# Minibinder mutations at the surface of a cupin domain

The target was a cupin domain-containing protein from Betaproteobacteria.

Target sequence: MSKIVVVKNPSQEKLNELGVSKWAIWEKEVSKFPIDFGSTECAYVLDGEILVTPKGGEPVRIVAGDLVAFHAGLDSQWEVIKPLRKHYSYDFPNGF

Starting binder sequence: NNEEKERYFRIMVNILRHMRMVLREAEEEGKVSPQALRNFTNAARHFLKFARRYISAMTADELERFVEALEKFRDLTERFLAVLASQ

Predicted starting complex, target first:
Amino acid sequence: MSKIVVVKNPSQEKLNELGVSKWAIWEKEVSKFPIDFGSTECAYVLDGEILVTPKGGEPVRIVAGDLVAFHAGLDSQWEVIKPLRKHYSYDFPNGF
Amino acid sequence: NNEEKERYFRIMVNILRHMRMVLREAEEEGKVSPQALRNFTNAARHFLKFARRYISAMTADELERFVEALEKFRDLTERFLAVLASQ
Repeated sequence: MSKIVVVKNPSQEKLNELGVSKWAIWEKEVSKFPIDFGSTECAYVLDGEILVTPKGGEPVRIVAGDLVAFHAGLDSQWEVIKPLRKHYSYDFPNGF
Repeated sequence: NNEEKERYFRIMVNILRHMRMVLREAEEEGKVSPQALRNFTNAARHFLKFARRYISAMTADELERFVEALEKFRDLTERFLAVLASQ
């Protein structure tokens, strides 16, 4: 089962149900870095473009308008291609 | 319940790891960028949110590991402020 789940252009109703507008912001300039997820993080990309490559897996391209779950146990290499701004939370109802 | 309590603690530990990553980058650069400040501050706010939830659910025999997590949070925060003060 994939540890990265992408929902492209979710409805405003879905975003409202999750409370995305109240989630914190994370920003990152063009860069490359490893990041491991010890807990599931849900994110909504406001701006930018990244490639997230799970260890031993294929890169996943994520862009503005994507709602993404990075599930616990994901070890990954990130490449920020265009400066990234995203909402994120560890605290959302019933998981993703 | 016991599963939710353990989930809160795992989130706290994960946040400390991510705070350490932001701190390491700031220490290597010798400065705190506006993005690093925002990222670290938001992570700290999340840590405190889940720490409050963990307090309300933890048992007395879990106090020691909770205090250890708070000590790590304090250390990361003090070191981050030291980089801010040095720039």

All structures and outcomes were computed from predicted models of the complex, not measured.

## Helix 1 and the target's Ile35–Ser39 stretch

In the first step, the M21R variant was predicted to bind much less tightly than the starting design, which remained the current lead. Binder Met21, in helix 1, had only grazed target Pro34 and Ile35. A long, charged side chain may be hard to accommodate beside these nonpolar residues, but the variant gave no reliable pose in which to check this.

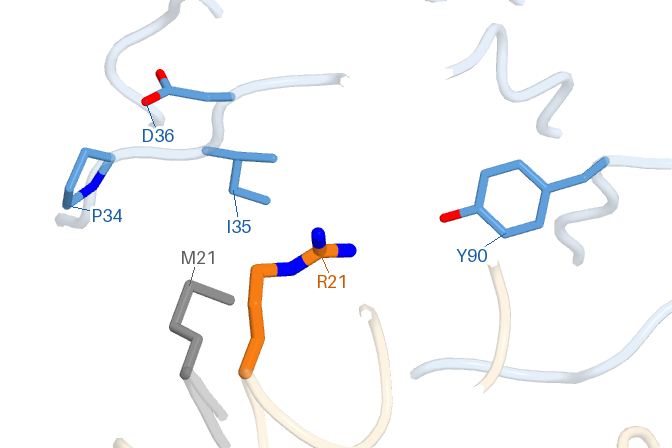
M21R near target Pro34, Ile35 and Asp36, with the old side chain in gray, the new one in orange and target residues in blue. The close-ups each come from a single predicted structure, whose polar contacts are dashed; the text follows the consensus of the predictions, so the two can differ.

With N14T, the modelled association was about as strong as in the current lead, which was retained. Binder Asn14 had rested against target Gly38 and Ser39, hydrogen-bonding to the Gly38 backbone. Threonine bonded to both backbones and touched target Tyr90, suggesting that either small polar residue could serve this loop.

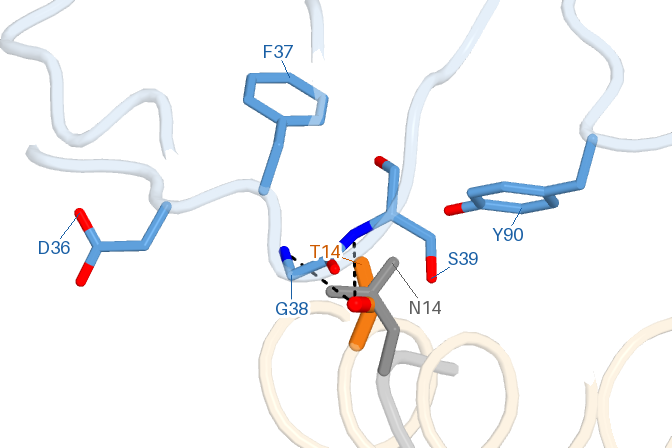
N14T near target Gly38, Ser39 and Tyr90.

H18R likely favored complex formation and was carried forward. Like the histidine, binder Arg18 lay against target Ile35 and hydrogen-bonded to the backbone of Asp36, so the contacts alone did not explain the gain. Arginine's reach and flexibility may allow a better bond, and its charge may suit the acidic surroundings.

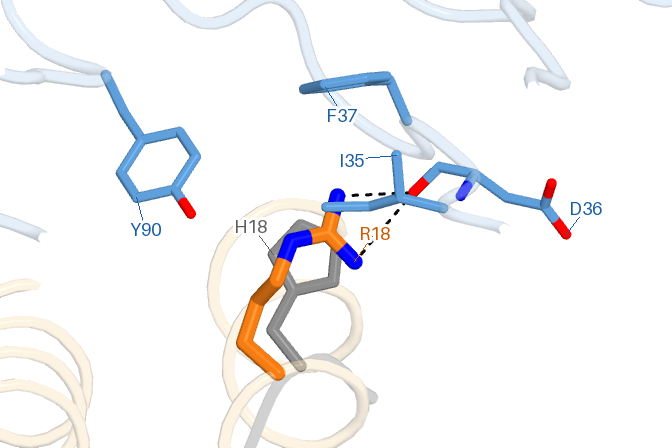
H18R near target Ile35, Asp36 and Phe37.

## Contacts around target Tyr90, Asp91 and the strands

The predicted verdict on E25Y/F50L was greatly reduced binding, and the pair was dropped. In the current lead, binder Glu25 in helix 1 formed a salt bridge with target Lys28, while binder Phe50 in helix 2 leaned on target Tyr90 and Asp91. The mutations removed a complementary charge and an aromatic ring together. No dependable complex emerged, and neither could be blamed alone.

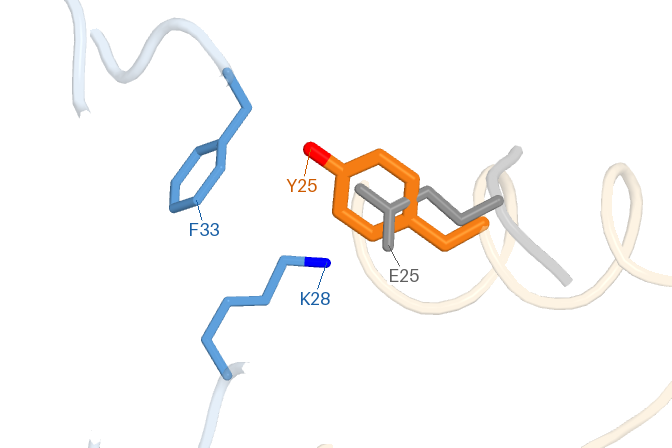
E25Y near target Lys28 and Phe33.

After I11E, the binder was expected to hold the target far more loosely than the current lead did, and the mutation was discarded. Binder Ile11, in helix 1, had lain against target Tyr90, with its backbone bonded to Ser39. Glutamate still touched Tyr90 but bonded to the Tyr90 and Asp91 backbones in a shifted pose, where binder Arg7 and Asn14 lost their hydrogen bonds to Tyr90. A negative charge so close to target Asp91 was plausibly unfavorable.

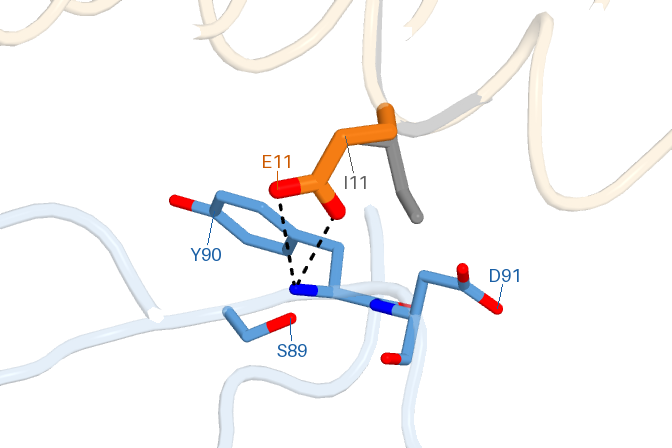
I11E near target Ser89, Tyr90 and Asp91, with the old binder overlaid on the new pose.

The N42E/F50H variant, modelled with the target, appeared to be a much weaker binder and was set aside. In helix 2, Glu42 kept the asparagine's contact with target Ala24 and its bond to the Ile25 backbone. Binder His50 hydrogen-bonded to target Asp91 but gave up the phenylalanine's contact with Tyr90. Binder Arg18 also left target Ile35 and Asp36, so the cost may have been spread across the interface.

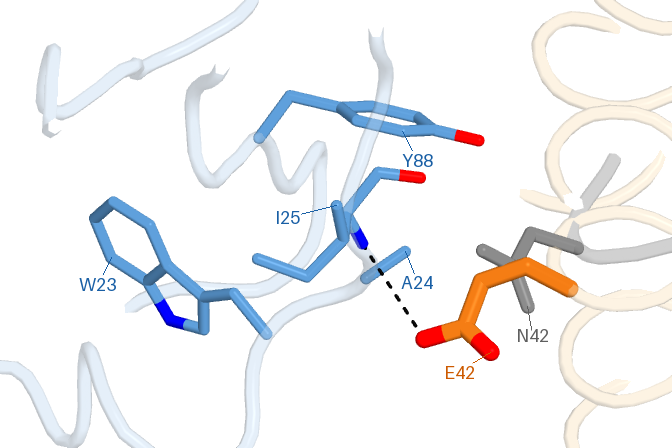
N42E near target Ala24, Ile25 and Tyr88.

The R18Y variant was predicted to form a far looser complex than the current lead, so arginine stayed. Binder Tyr18 turned to target Trp26 and Glu41, abandoning Ile35 and the Asp36 backbone, and binder His46 lost its hydrogen bond to target Tyr88. Histidine and arginine had both held the Ile35–Asp36 site, which the bulkier, rigid tyrosine apparently could not do.

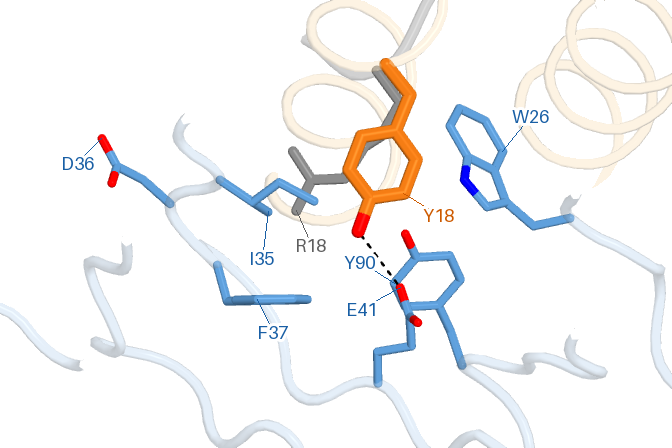
R18Y near target Trp26, Ile35, Asp36 and Glu41.

## The Glu27–Glu29 edge and the Gly38–Ser39 loop of the target

With Q35N, computed binding was about as strong as in the current lead, which stood. Binder Gln35, in helix 2, had touched target Glu27 and Glu29 and hydrogen-bonded to the latter. The shorter asparagine preserved that bond and the Glu27 contact, so the extra length seemed unnecessary.

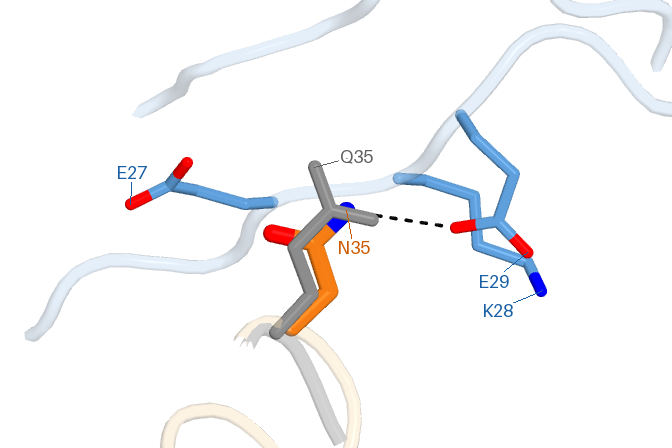
Q35N near target Glu27, Lys28 and Glu29.

R18V/R38Q likely disfavored complex formation strongly and was not kept. Valine has no side-chain donor to replace the bond from binder Arg18 to the target Asp36 backbone. Glutamine lacks the charge with which binder Arg38, in helix 2, had paired with target Glu27. Either loss could have mattered, and the model found no trustworthy arrangement.

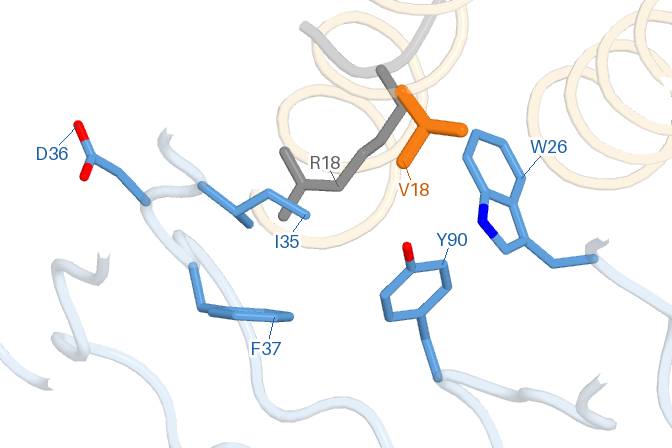
R18V near target Trp26, Ile35 and Asp36.

The predicted verdict on I11Q was essentially unchanged binding, and the current lead stayed. Binder Gln11 kept the isoleucine's contact with target Tyr90, while its hydrogen bonds reached that residue and the Gly38 and Ser39 backbones. Binder Arg17 gained a salt bridge with target Asp36, but binder Arg7 and Asn14 lost their bonds to Tyr90. The contrast with glutamate suggested that this position tolerated polarity but not negative charge.

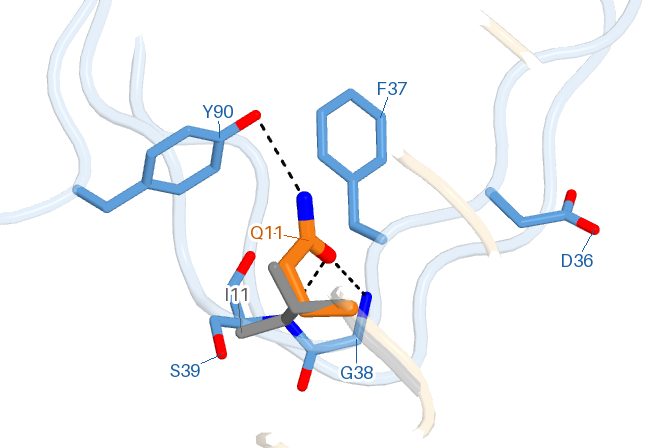
I11Q near target Gly38, Ser39 and Tyr90, with the old binder overlaid on the new pose.

After Q35V, the binder was expected to hold on about as tightly as the current lead, and the mutation was not adopted. Valine still touched target Glu27 but could not form the glutamine's hydrogen bond to Glu29. That bond evidently contributed little, perhaps because water competes well at an exposed edge.

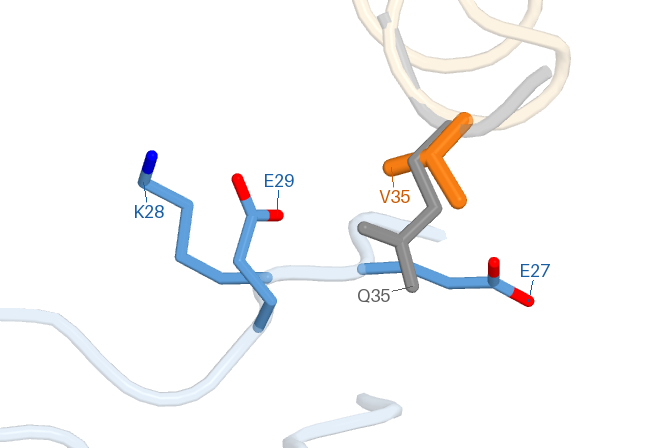
Q35V near target Glu27, Lys28 and Glu29.

The modelled N14V/E25P variant appeared to be a weaker binder and was dropped. Binder Val14 touched target Gly38 and Tyr90 without the asparagine's hydrogen bonds to them. Binder Pro25 lost the glutamate's salt bridge to target Lys28 and may also have strained helix 1. The step did not separate these effects.

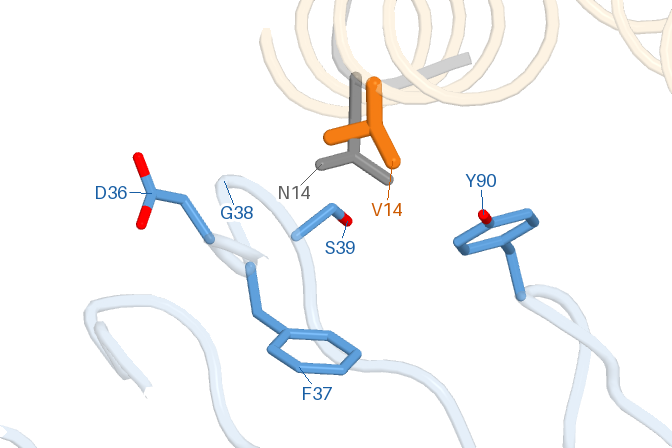
N14V near target Gly38, Ser39 and Tyr90.

## Helix 2 and its surroundings

The R45G/A82E variant was predicted to bind as tightly as the current lead, which was retained. Neither binder position 45 in helix 2 nor position 82 in helix 3 made lasting target contact, before or after. Binder His46 lost its hydrogen bond to target Tyr88, hinting that this bond was dispensable.

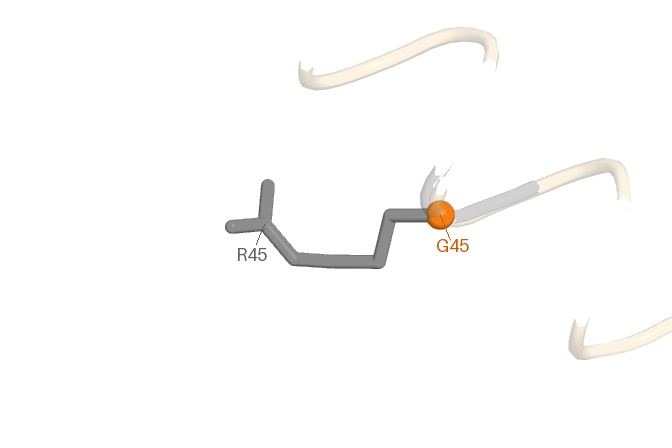
R45G, with no target residue close enough to be drawn.

With K49L, the computed interaction was about as strong as in the current lead, and lysine stayed. Binder Lys49 had formed a salt bridge with target Asp91, which leucine merely brushed. Binder Arg53 also paired with Asp91 and may have made the lysine redundant.

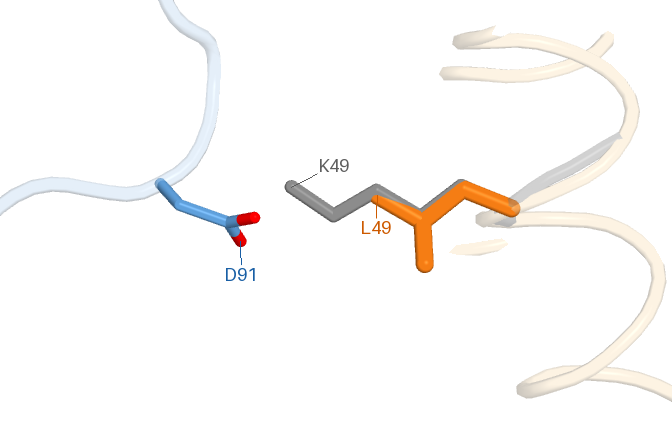
K49L near target Asp91.

Q35A likely favored complex formation and joined H18R in the current lead. Alanine lost the glutamine's bond to target Glu29 and only skimmed Glu27, so no new contact explained the gain. Since asparagine and valine had been neutral, the benefit may have come from alanine's very small size or its strong preference for helices.

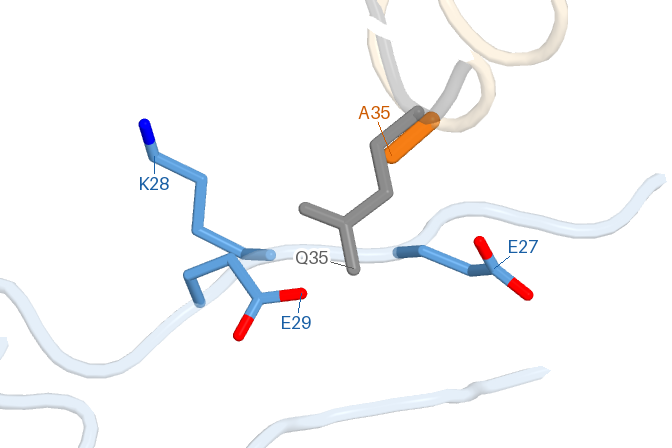
Q35A near target Glu27, Lys28 and Glu29.

## The target's Tyr88–Tyr90 face and adjoining strand

The predicted verdict on I11T/H46L was improved binding, and both mutations were carried forward. Binder Thr11 kept the isoleucine's contact with target Tyr90 while nestling against Ser39 and hydrogen-bonding to it. Binder Leu46 gave up the histidine's bond to target Tyr88 but still lay against Tyr88 and Tyr90, whose rings plausibly suit a nonpolar partner. Binder Arg7 also gained contact with target Pro93. Neither mutation was tested alone, so the credit belonged to the pair.

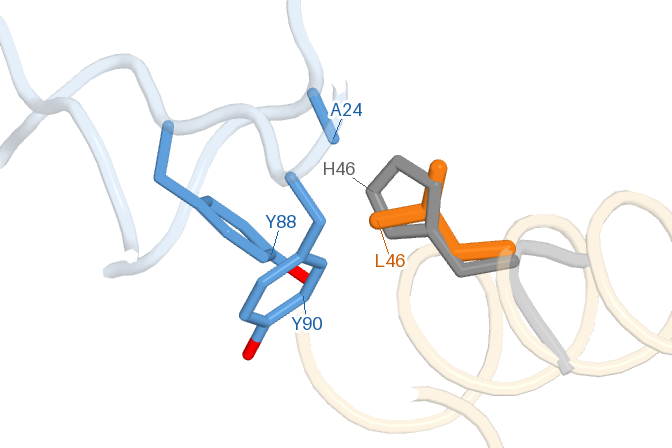
H46L near target Ala24, Tyr88 and Tyr90.

After T11L/N42W, the binder was expected to hold the target more loosely than the current lead did, and the pair was discarded. Binder Leu11 still touched target Ser39 and Tyr90 but lacked the threonine's hydrogen bond. Binder Trp42 covered target Ala24 and Ile25 without the asparagine's bond to the Ile25 backbone. Binder Arg7, Arg18 and Met21 also lost contacts, suggesting that the added bulk unsettled the fit.

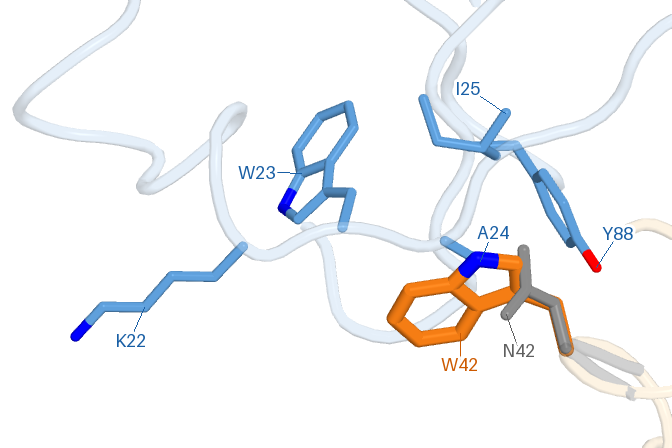
N42W near target Trp23, Ala24 and Ile25.

## What the predictions favor at this interface

The best design carried I11T/H18R/Q35A/H46L and was predicted to bind far better than the starting design, with a confidently modelled interface.

Final binder sequence: NNEEKERYFRTMVNILRRMRMVLREAEEEGKVSPAALRNFTNAARLFLKFARRYISAMTADELERFVEALEKFRDLTERFLAVLASQ

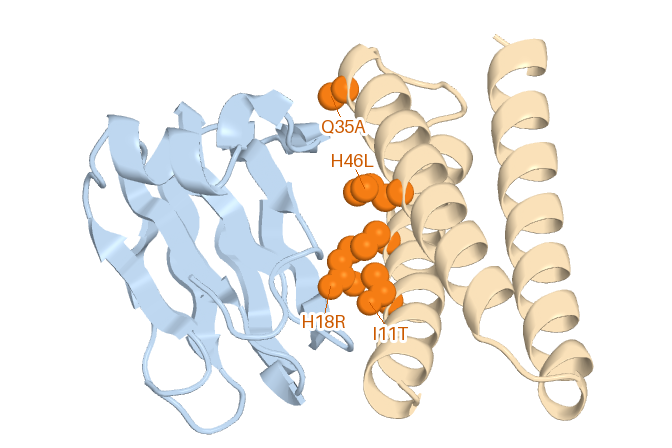
The whole final complex, with the target in pale blue, the binder in pale orange and side chains that differ from the start as orange spheres.

The predictions favored nonpolar cover for the target's aromatic residues. Binder Ile15, Leu46 and Phe50 met target Tyr90, with Leu46 also reaching Tyr88, while binder Met21 and Val22 met target Trp26.

Around these contacts, the favored design offered hydrogen bonds to the target backbone. Arginine was the best residue tried at binder position 18, beside target Ile35 and Asp36. Small polar residues suited binder positions 11 and 14 along the target's Gly38–Ser39 loop, and binder Asn39 and Asn42 bonded to the backbone of target Glu27 and Ile25.

Complementary charges joined binder Glu25 to target Lys28, binder Arg38 to target Glu27, and binder Lys49 and Arg53 to target Asp91, although Lys49 seemed replaceable. At binder position 35, alanine was preferred to larger residues.

The predictions argued most clearly against glutamate at binder position 11, tyrosine at 18 and arginine at 21. Replacing binder Glu25, Arg38, Asn42 or Phe50 was also unfavorable, but only in paired mutations, so their individual importance remained uncertain.